# Fitting a helical minibinder to a cyanobacterial protein

Exposed aromatic rings offer a binder greasy surface to cover, but when they sit among charged side chains and backbone polar groups, covering them can strip neighbors of water without supplying new partners. That was the problem at this site, a set of loops on a low-complexity protein from Cyanobacteriota, possibly a single domain of it.

Target sequence: MDSQDIYQRYCAGDRDFRGWDLSGINLSKINLSQADLSQANLSKARLSGANLSQVNLTQANLKSADLCDADLRGADLTDADLKSAFLLRAKLTDSKLEGTNLKWASLMQVTPSNIDLSKAIIGGTIMPLGYSSGY

Starting 91-residue minibinder: PSKLLAKSPELEEAYEELLEIIKEVKKVVAKNPDMKEIFEINVKMLRDIIEYGEDPEIALEELEGIKENLERIKELTKIRNEEEEEKERNQ

The two are predicted to dock like this:
Amino acid sequence: MDSQDIYQRYCAGDRDFRGWDLSGINLSKINLSQADLSQANLSKARLSGANLSQVNLTQANLKSADLCDADLRGADLTDADLKSAFLLRAKLTDSKLEGTNLKWASLMQVTPSNIDLSKAIIGGTIMPLGYSSGY
Amino acid sequence: PSKLLAKSPELEEAYEELLEIIKEVKKVVAKNPDMKEIFEINVKMLRDIIEYGEDPEIALEELEGIKENLERIKELTKIRNEEEEEKERNQ
């Protein structure tokens, strides 16, 4: 499955990508807004600059994914695994982060800079202002 | 000299491995400001763990997290550098 196949399905109106194995795929700058990617495997996926606004990423595997500059506004990341993911300058306004694993993730320059991480799992996390969350 | 490293030969070996990885990744990120900034924060985290850490087993886990980040920084930076070079050739 490559990025062209996914984008063609999305343009045809398909929003259901639940549980798909998309590990390592290059989805840079793709528009998948409002798609259902719950439980998808996106480990090591390249999603830089992607429009993932209002996507369902509940329980998705995003370990080590490149989400730099991604639009995740309103996305549901409940229980998603973003261990070691890169979210430099990602937009996270109104996203749901309950139970989200952000250990070792880089949230540098994400918006909003005062994002509430109290219900997420952190440790070794680079915070929006560039300091580590501690261990 | 680090008191933490003196407590564990396994930790000392992991630290020395990371120093070599740091040298390699530093060269790769040199011309990528975003990845260089993330790299430098990871190096600072390593330094803080070694200087202020008290439990070698916890430190070993933390060094493994840093190692994973540095290897991914290297991989992503190489991809981004190649993409930037291609864009410049295509104007």

The binder met the target with its third and fourth helices. These lay across target F86, W104 and M108 and formed salt bridges with target R46, D66 and R89. All structures here were modelled, and every effect on binding is a computational judgment of the predicted interface, not a measurement. Each variant was built from and compared with the best design so far, called the parent.

## 1. I66L+N69L

On the binder's fourth helix, I66 rested against target W104, while N69 hydrogen-bonded to target S84 and the W104 backbone. Replacing both with leucine was predicted to stabilize the complex, and this variant became the parent.

L66 still met W104, and L69 traded the hydrogen bonds for packing against target S84, F86 and W104. A nonpolar side chain plausibly suited the space between two aromatics, although neither change was tested alone and nearby contacts also shifted.

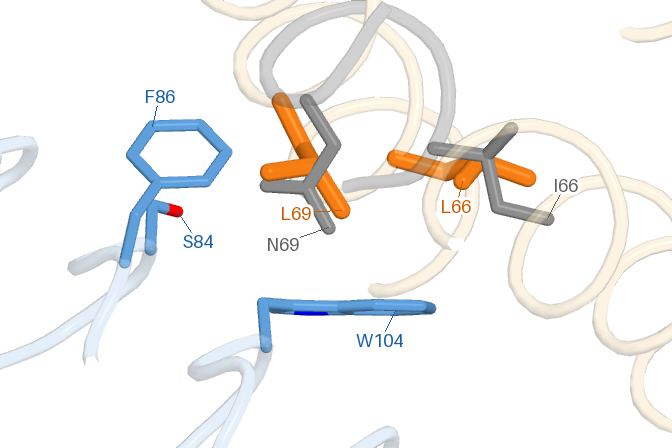
N69L and I66L beside target S84, F86 and W104, with old side chains in gray, new ones in orange and target residues in blue. Throughout, dashed lines are the polar contacts of just the one model drawn; only those that persist from model to model count as bonds in the text.

## 2. L76D

Farther along that helix, binder L76 lay against target D66 and F86. Aspartate here was predicted to destabilize the complex severely, and no reliable binding pose emerged. The change probably both removed cover from the phenyl ring and brought a negative charge up to D66.

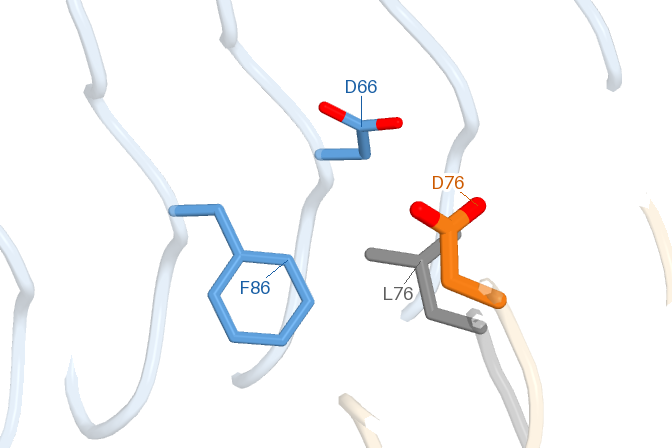
L76D with target D66 and F86.

## 3. L66W+I73K

Binder L66 contacted target W104, and I73, two turns on, contacted target F86. Together, the changes were predicted to destabilize the complex greatly.

The model could not place this binder with confidence. Tryptophan may have been too bulky, or lysine's charge unwelcome beside F86, but the two effects could not be separated.

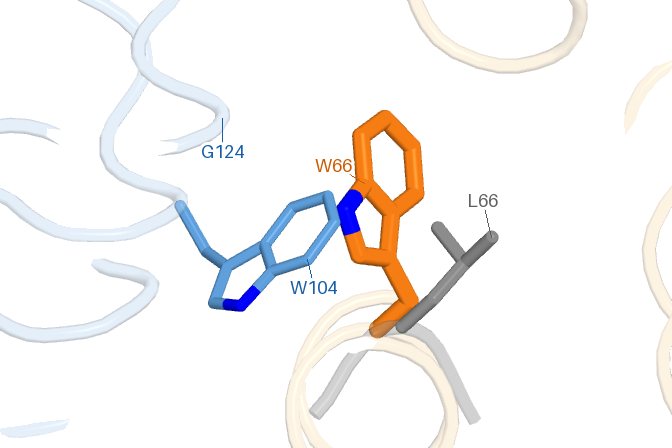
L66W near target W104 and G124, with the variant laid onto the parent's pose.

## 4. M35K+E83D

In the parent, M35 on the third helix touched target F86, and E83 on the fourth paired with target R46. The prediction for this variant was a strongly destabilized complex.

D83 kept the salt bridge, but K35 found no consistent partner. Binder L69 also lost its contact with target W104, and binder R80 its bridge to target D66. Losing nonpolar cover on F86 may have unsettled the interface, though the shorter acid could have contributed.

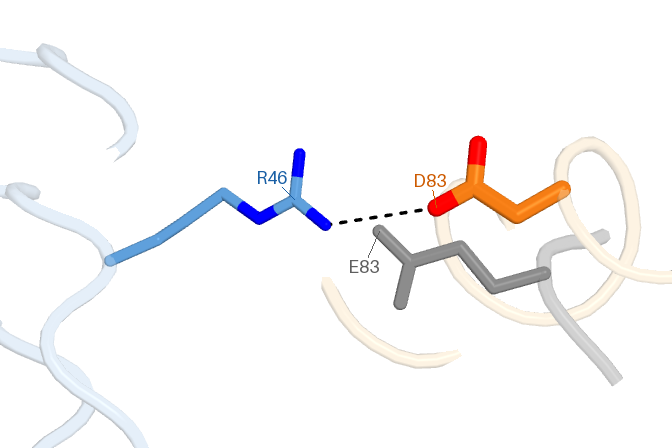
E83D next to target R46.

## 5. L69A

Binder L69 filled the space among target S84, F86 and W104. Trimming it to alanine was predicted to destabilize the complex.

A69 only grazed S84 and W104 and no longer reached F86, while binder R72 lost its hydrogen bond to the target K44 backbone. A methyl group was apparently too short for this gap.

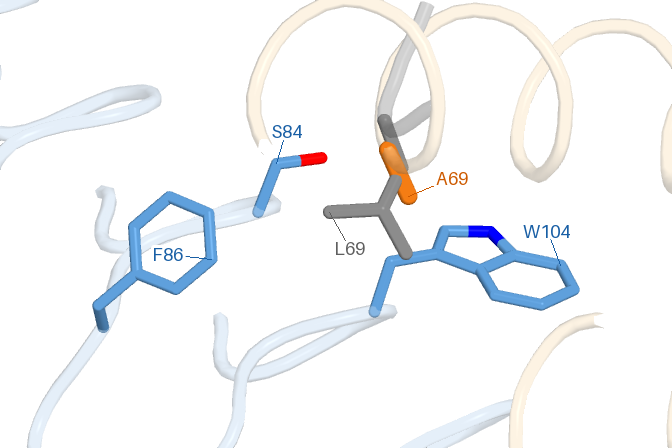
L69A among target S84, F86 and W104.

## 6. E37L+N42H

On the third helix, binder E37 leaned on target M108, and N42 just brushed target W104, G124 and I126. The pair left predicted stability essentially unchanged, so the parent was kept.

L37 still lay against M108, and H42 settled against W104 and I126. The extra contact brought no net benefit, though opposing effects could have cancelled.

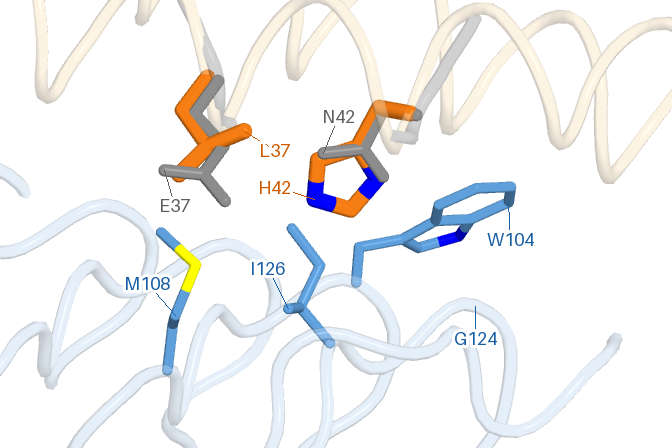
N42H and E37L with target W104, M108, G124 and I126.

## 7. R72D

From the fourth helix, binder R72 hydrogen-bonded to the backbone of target K44 and S64 and lay against both residues and F86. With aspartate in its place, the complex was predicted to be destabilized.

D72 made a hydrogen bond to S64 and touched F86, but fell short of K44. Arginine's reach and its hydrogen-bond donors, well suited to backbone carbonyls, were the likely losses.

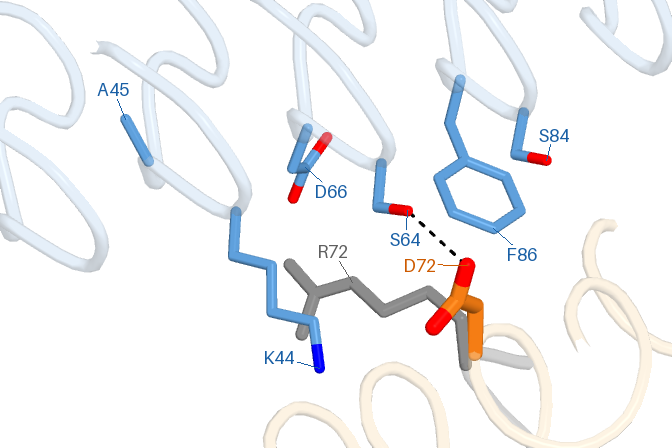
R72D with target K44, A45, S64, D66, S84 and F86.

## 8. L76M

This change swapped the binder leucine resting on target D66 and F86 for another nonpolar residue. It was predicted to destabilize the complex.

M76 touched the same two residues, so the contacts did not explain the result. Leucine's branched shape may fit more snugly than a flexible methionine.

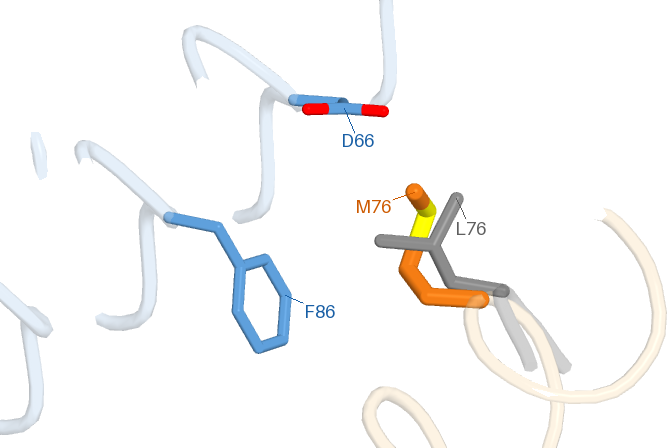
L76M against target D66 and F86.

## 9. M45G

Binder M45, on the third helix, reached target W104, G134 and Y135. Removing its side chain made little difference to predicted stability, and the parent stayed.

G45 kept only a faint contact with Y135, and binder L66 and L69 both lost their packing on W104. This suggested that close packing at that end of the site contributed little.

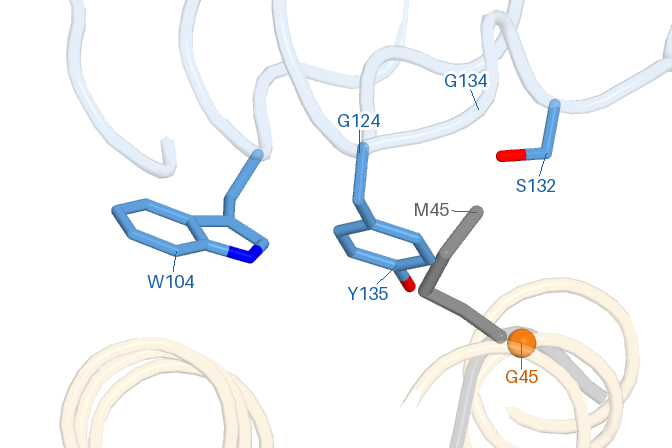
M45G near target W104, G124, S132, G134 and Y135.

## 10. L66S

Here a small polar residue replaced binder L66, which had sat against target W104. The complex was predicted to be about as stable as before, and the change was not kept.

S66 scarcely reached the ring, and binder M45 and L69 lost their packing on it too. Position 66 evidently did not need to be hydrophobic, which hinted that N69L had mattered more in the first variant.

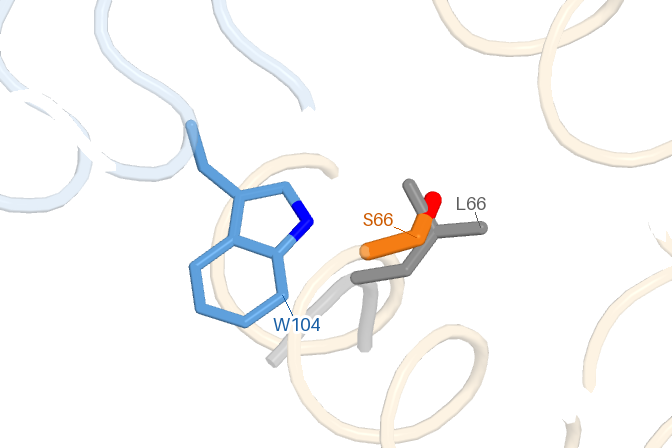
L66S beside target W104.

## 11. L69K+E83D

Binder L69 contacted target S84, F86 and W104, while E83 formed the salt bridge to target R46. The combination was predicted to be roughly neutral for stability and did not replace the parent.

K69 lay along S84 and F86 and hydrogen-bonded to target S106 and the W104 backbone. Its hydrocarbon stem seemed to stand in for leucine while its amine found polar partners. D83 again held R46, and its tolerance here made M35K the likelier cause of the loss in variant 4.

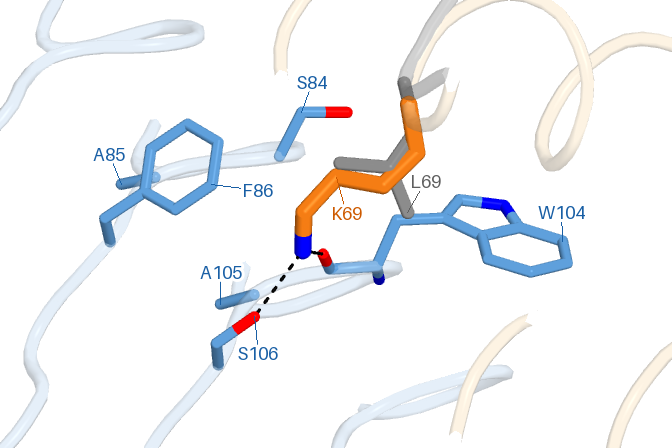
L69K with target S84, A85, F86, W104, A105 and S106.

## 12. R72N

Binder R72, which spanned target K44, S64 and F86, was replaced with an uncharged amide. This was predicted to destabilize the complex.

Like aspartate, N72 kept a hydrogen bond to S64 and contact with F86 but missed K44. Negative charge alone therefore could not explain both results, and the shared loss of arginine's long, positive side chain seemed a better account.

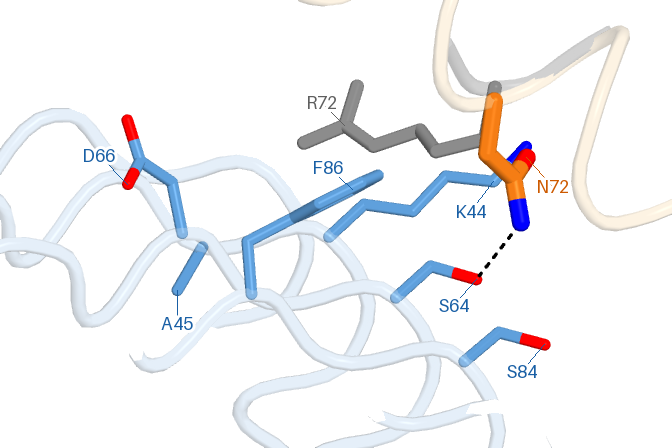
R72N with target K44, A45, S64, D66, S84 and F86.

## 13. R80G

On the fourth helix, binder R80 formed a salt bridge with target D66 and touched target C68. Glycine was predicted to destabilize the complex sharply, leaving no trustworthy pose.

Losing the partner for D66 was a likely cause. Glycine's flexibility may also have loosened the helix.

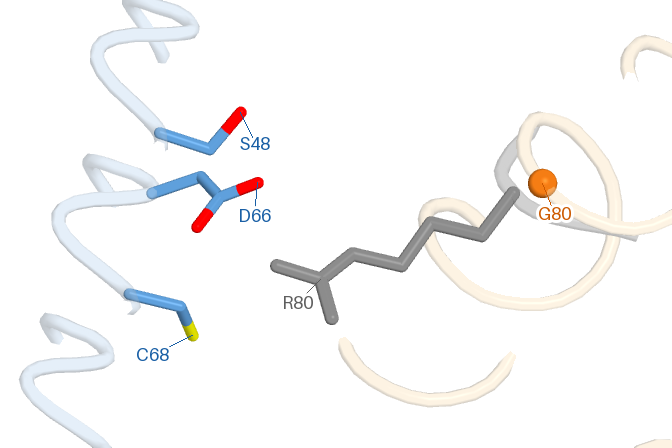
R80G near target S48, D66 and C68.

## 14. M35Q+E37D

These third-helix changes replaced binder M35, which touched target F86, and E37, which touched target M108. A destabilized complex was predicted.

Q35 and D37 each made only glancing contact with those partners. A more polar residue at 35 and a shorter one at 37 probably covered the nonpolar patch less well, but their shares of the loss were unknown.

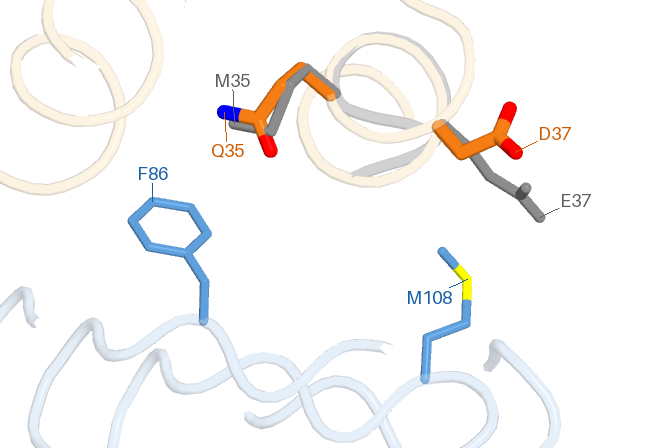
M35Q and E37D with target F86 and M108.

## 15. G65D

Binder G65, on the fourth helix, had no side chain and only slight contact with target W104. Aspartate was predicted to stabilize the complex, and this variant became the new parent.

D65 formed a salt bridge with target K83, hydrogen-bonded to W104 and packed against both. One small acid could thus satisfy a positive charge and a hydrogen-bond donor together. Replacing glycine may also have steadied the helix.

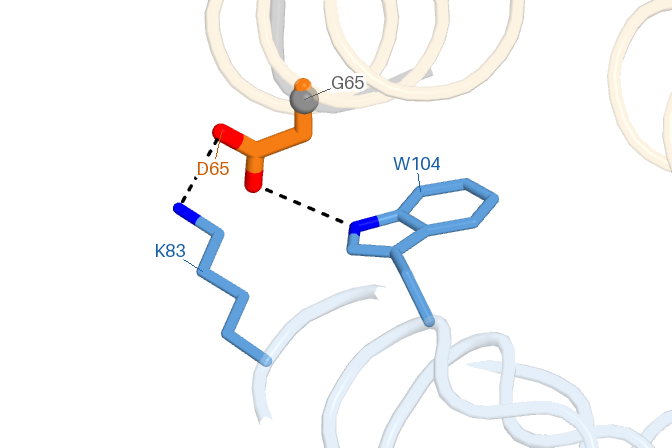
G65D with target K83 and W104.

## 16. I38W+L76V

In the new parent, binder I38 on the third helix sat against target F86, S106 and M108, and L76 against target D66 and F86. The two changes were predicted to destabilize the complex heavily and were dropped.

W38 retained only F86, while V76 lost that ring and hardly reached D66. Binder L69 and R72 also came off F86. An oversized residue on one helix and an undersized one on the other may have disrupted the fit, though neither was tested alone.

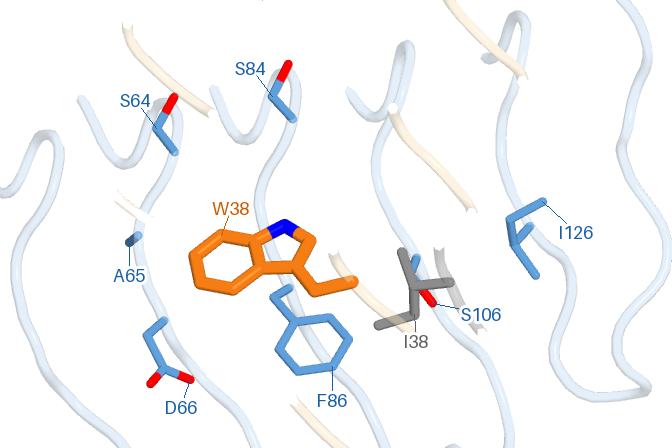
I38W with target S64, A65, D66, S84, F86, S106 and I126.

## What this target wants

The best design was variant 15, carrying G65D+I66L+N69L. It had a confidently modelled interface and was predicted to form a much more stable complex than the starting binder.

Final sequence: PSKLLAKSPELEEAYEELLEIIKEVKKVVAKNPDMKEIFEINVKMLRDIIEYGEDPEIALEELEDLKELLERIKELTKIRNEEEEEKERNQ

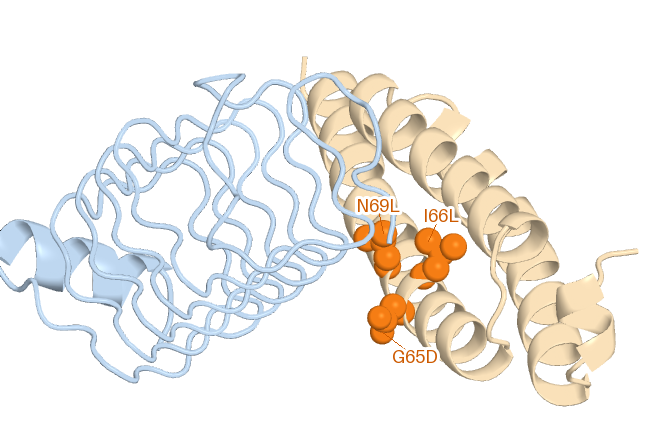
The final complex, with the target in pale blue, the binder in pale orange and side chains that differ from the start as orange spheres.

The predictions favored a close nonpolar fit around target F86. Leucine was preferred at binder position 76, even over methionine. Position 69 needed reach, supplied by leucine or apparently lysine, but not alanine. Binder M35, I38 and I73 completed this cluster and looked worth keeping, although they were only altered in pairs with other changes.

Around that core, the predictions favored specific polar partners: binder R72 for the target K44 and S64 backbone, R80 for target D66, and D65 for target K83 and W104. Either acid at binder position 83 could pair with target R46. Binder positions 45 and 66 tolerated small residues, so nonpolar packing on target W104 appeared less important.

The predictions argued against an acid at binder position 76 and against shortening either arginine. With less certainty, they also disfavored polar residues at 35 and 73 and tryptophan at 38 or 66.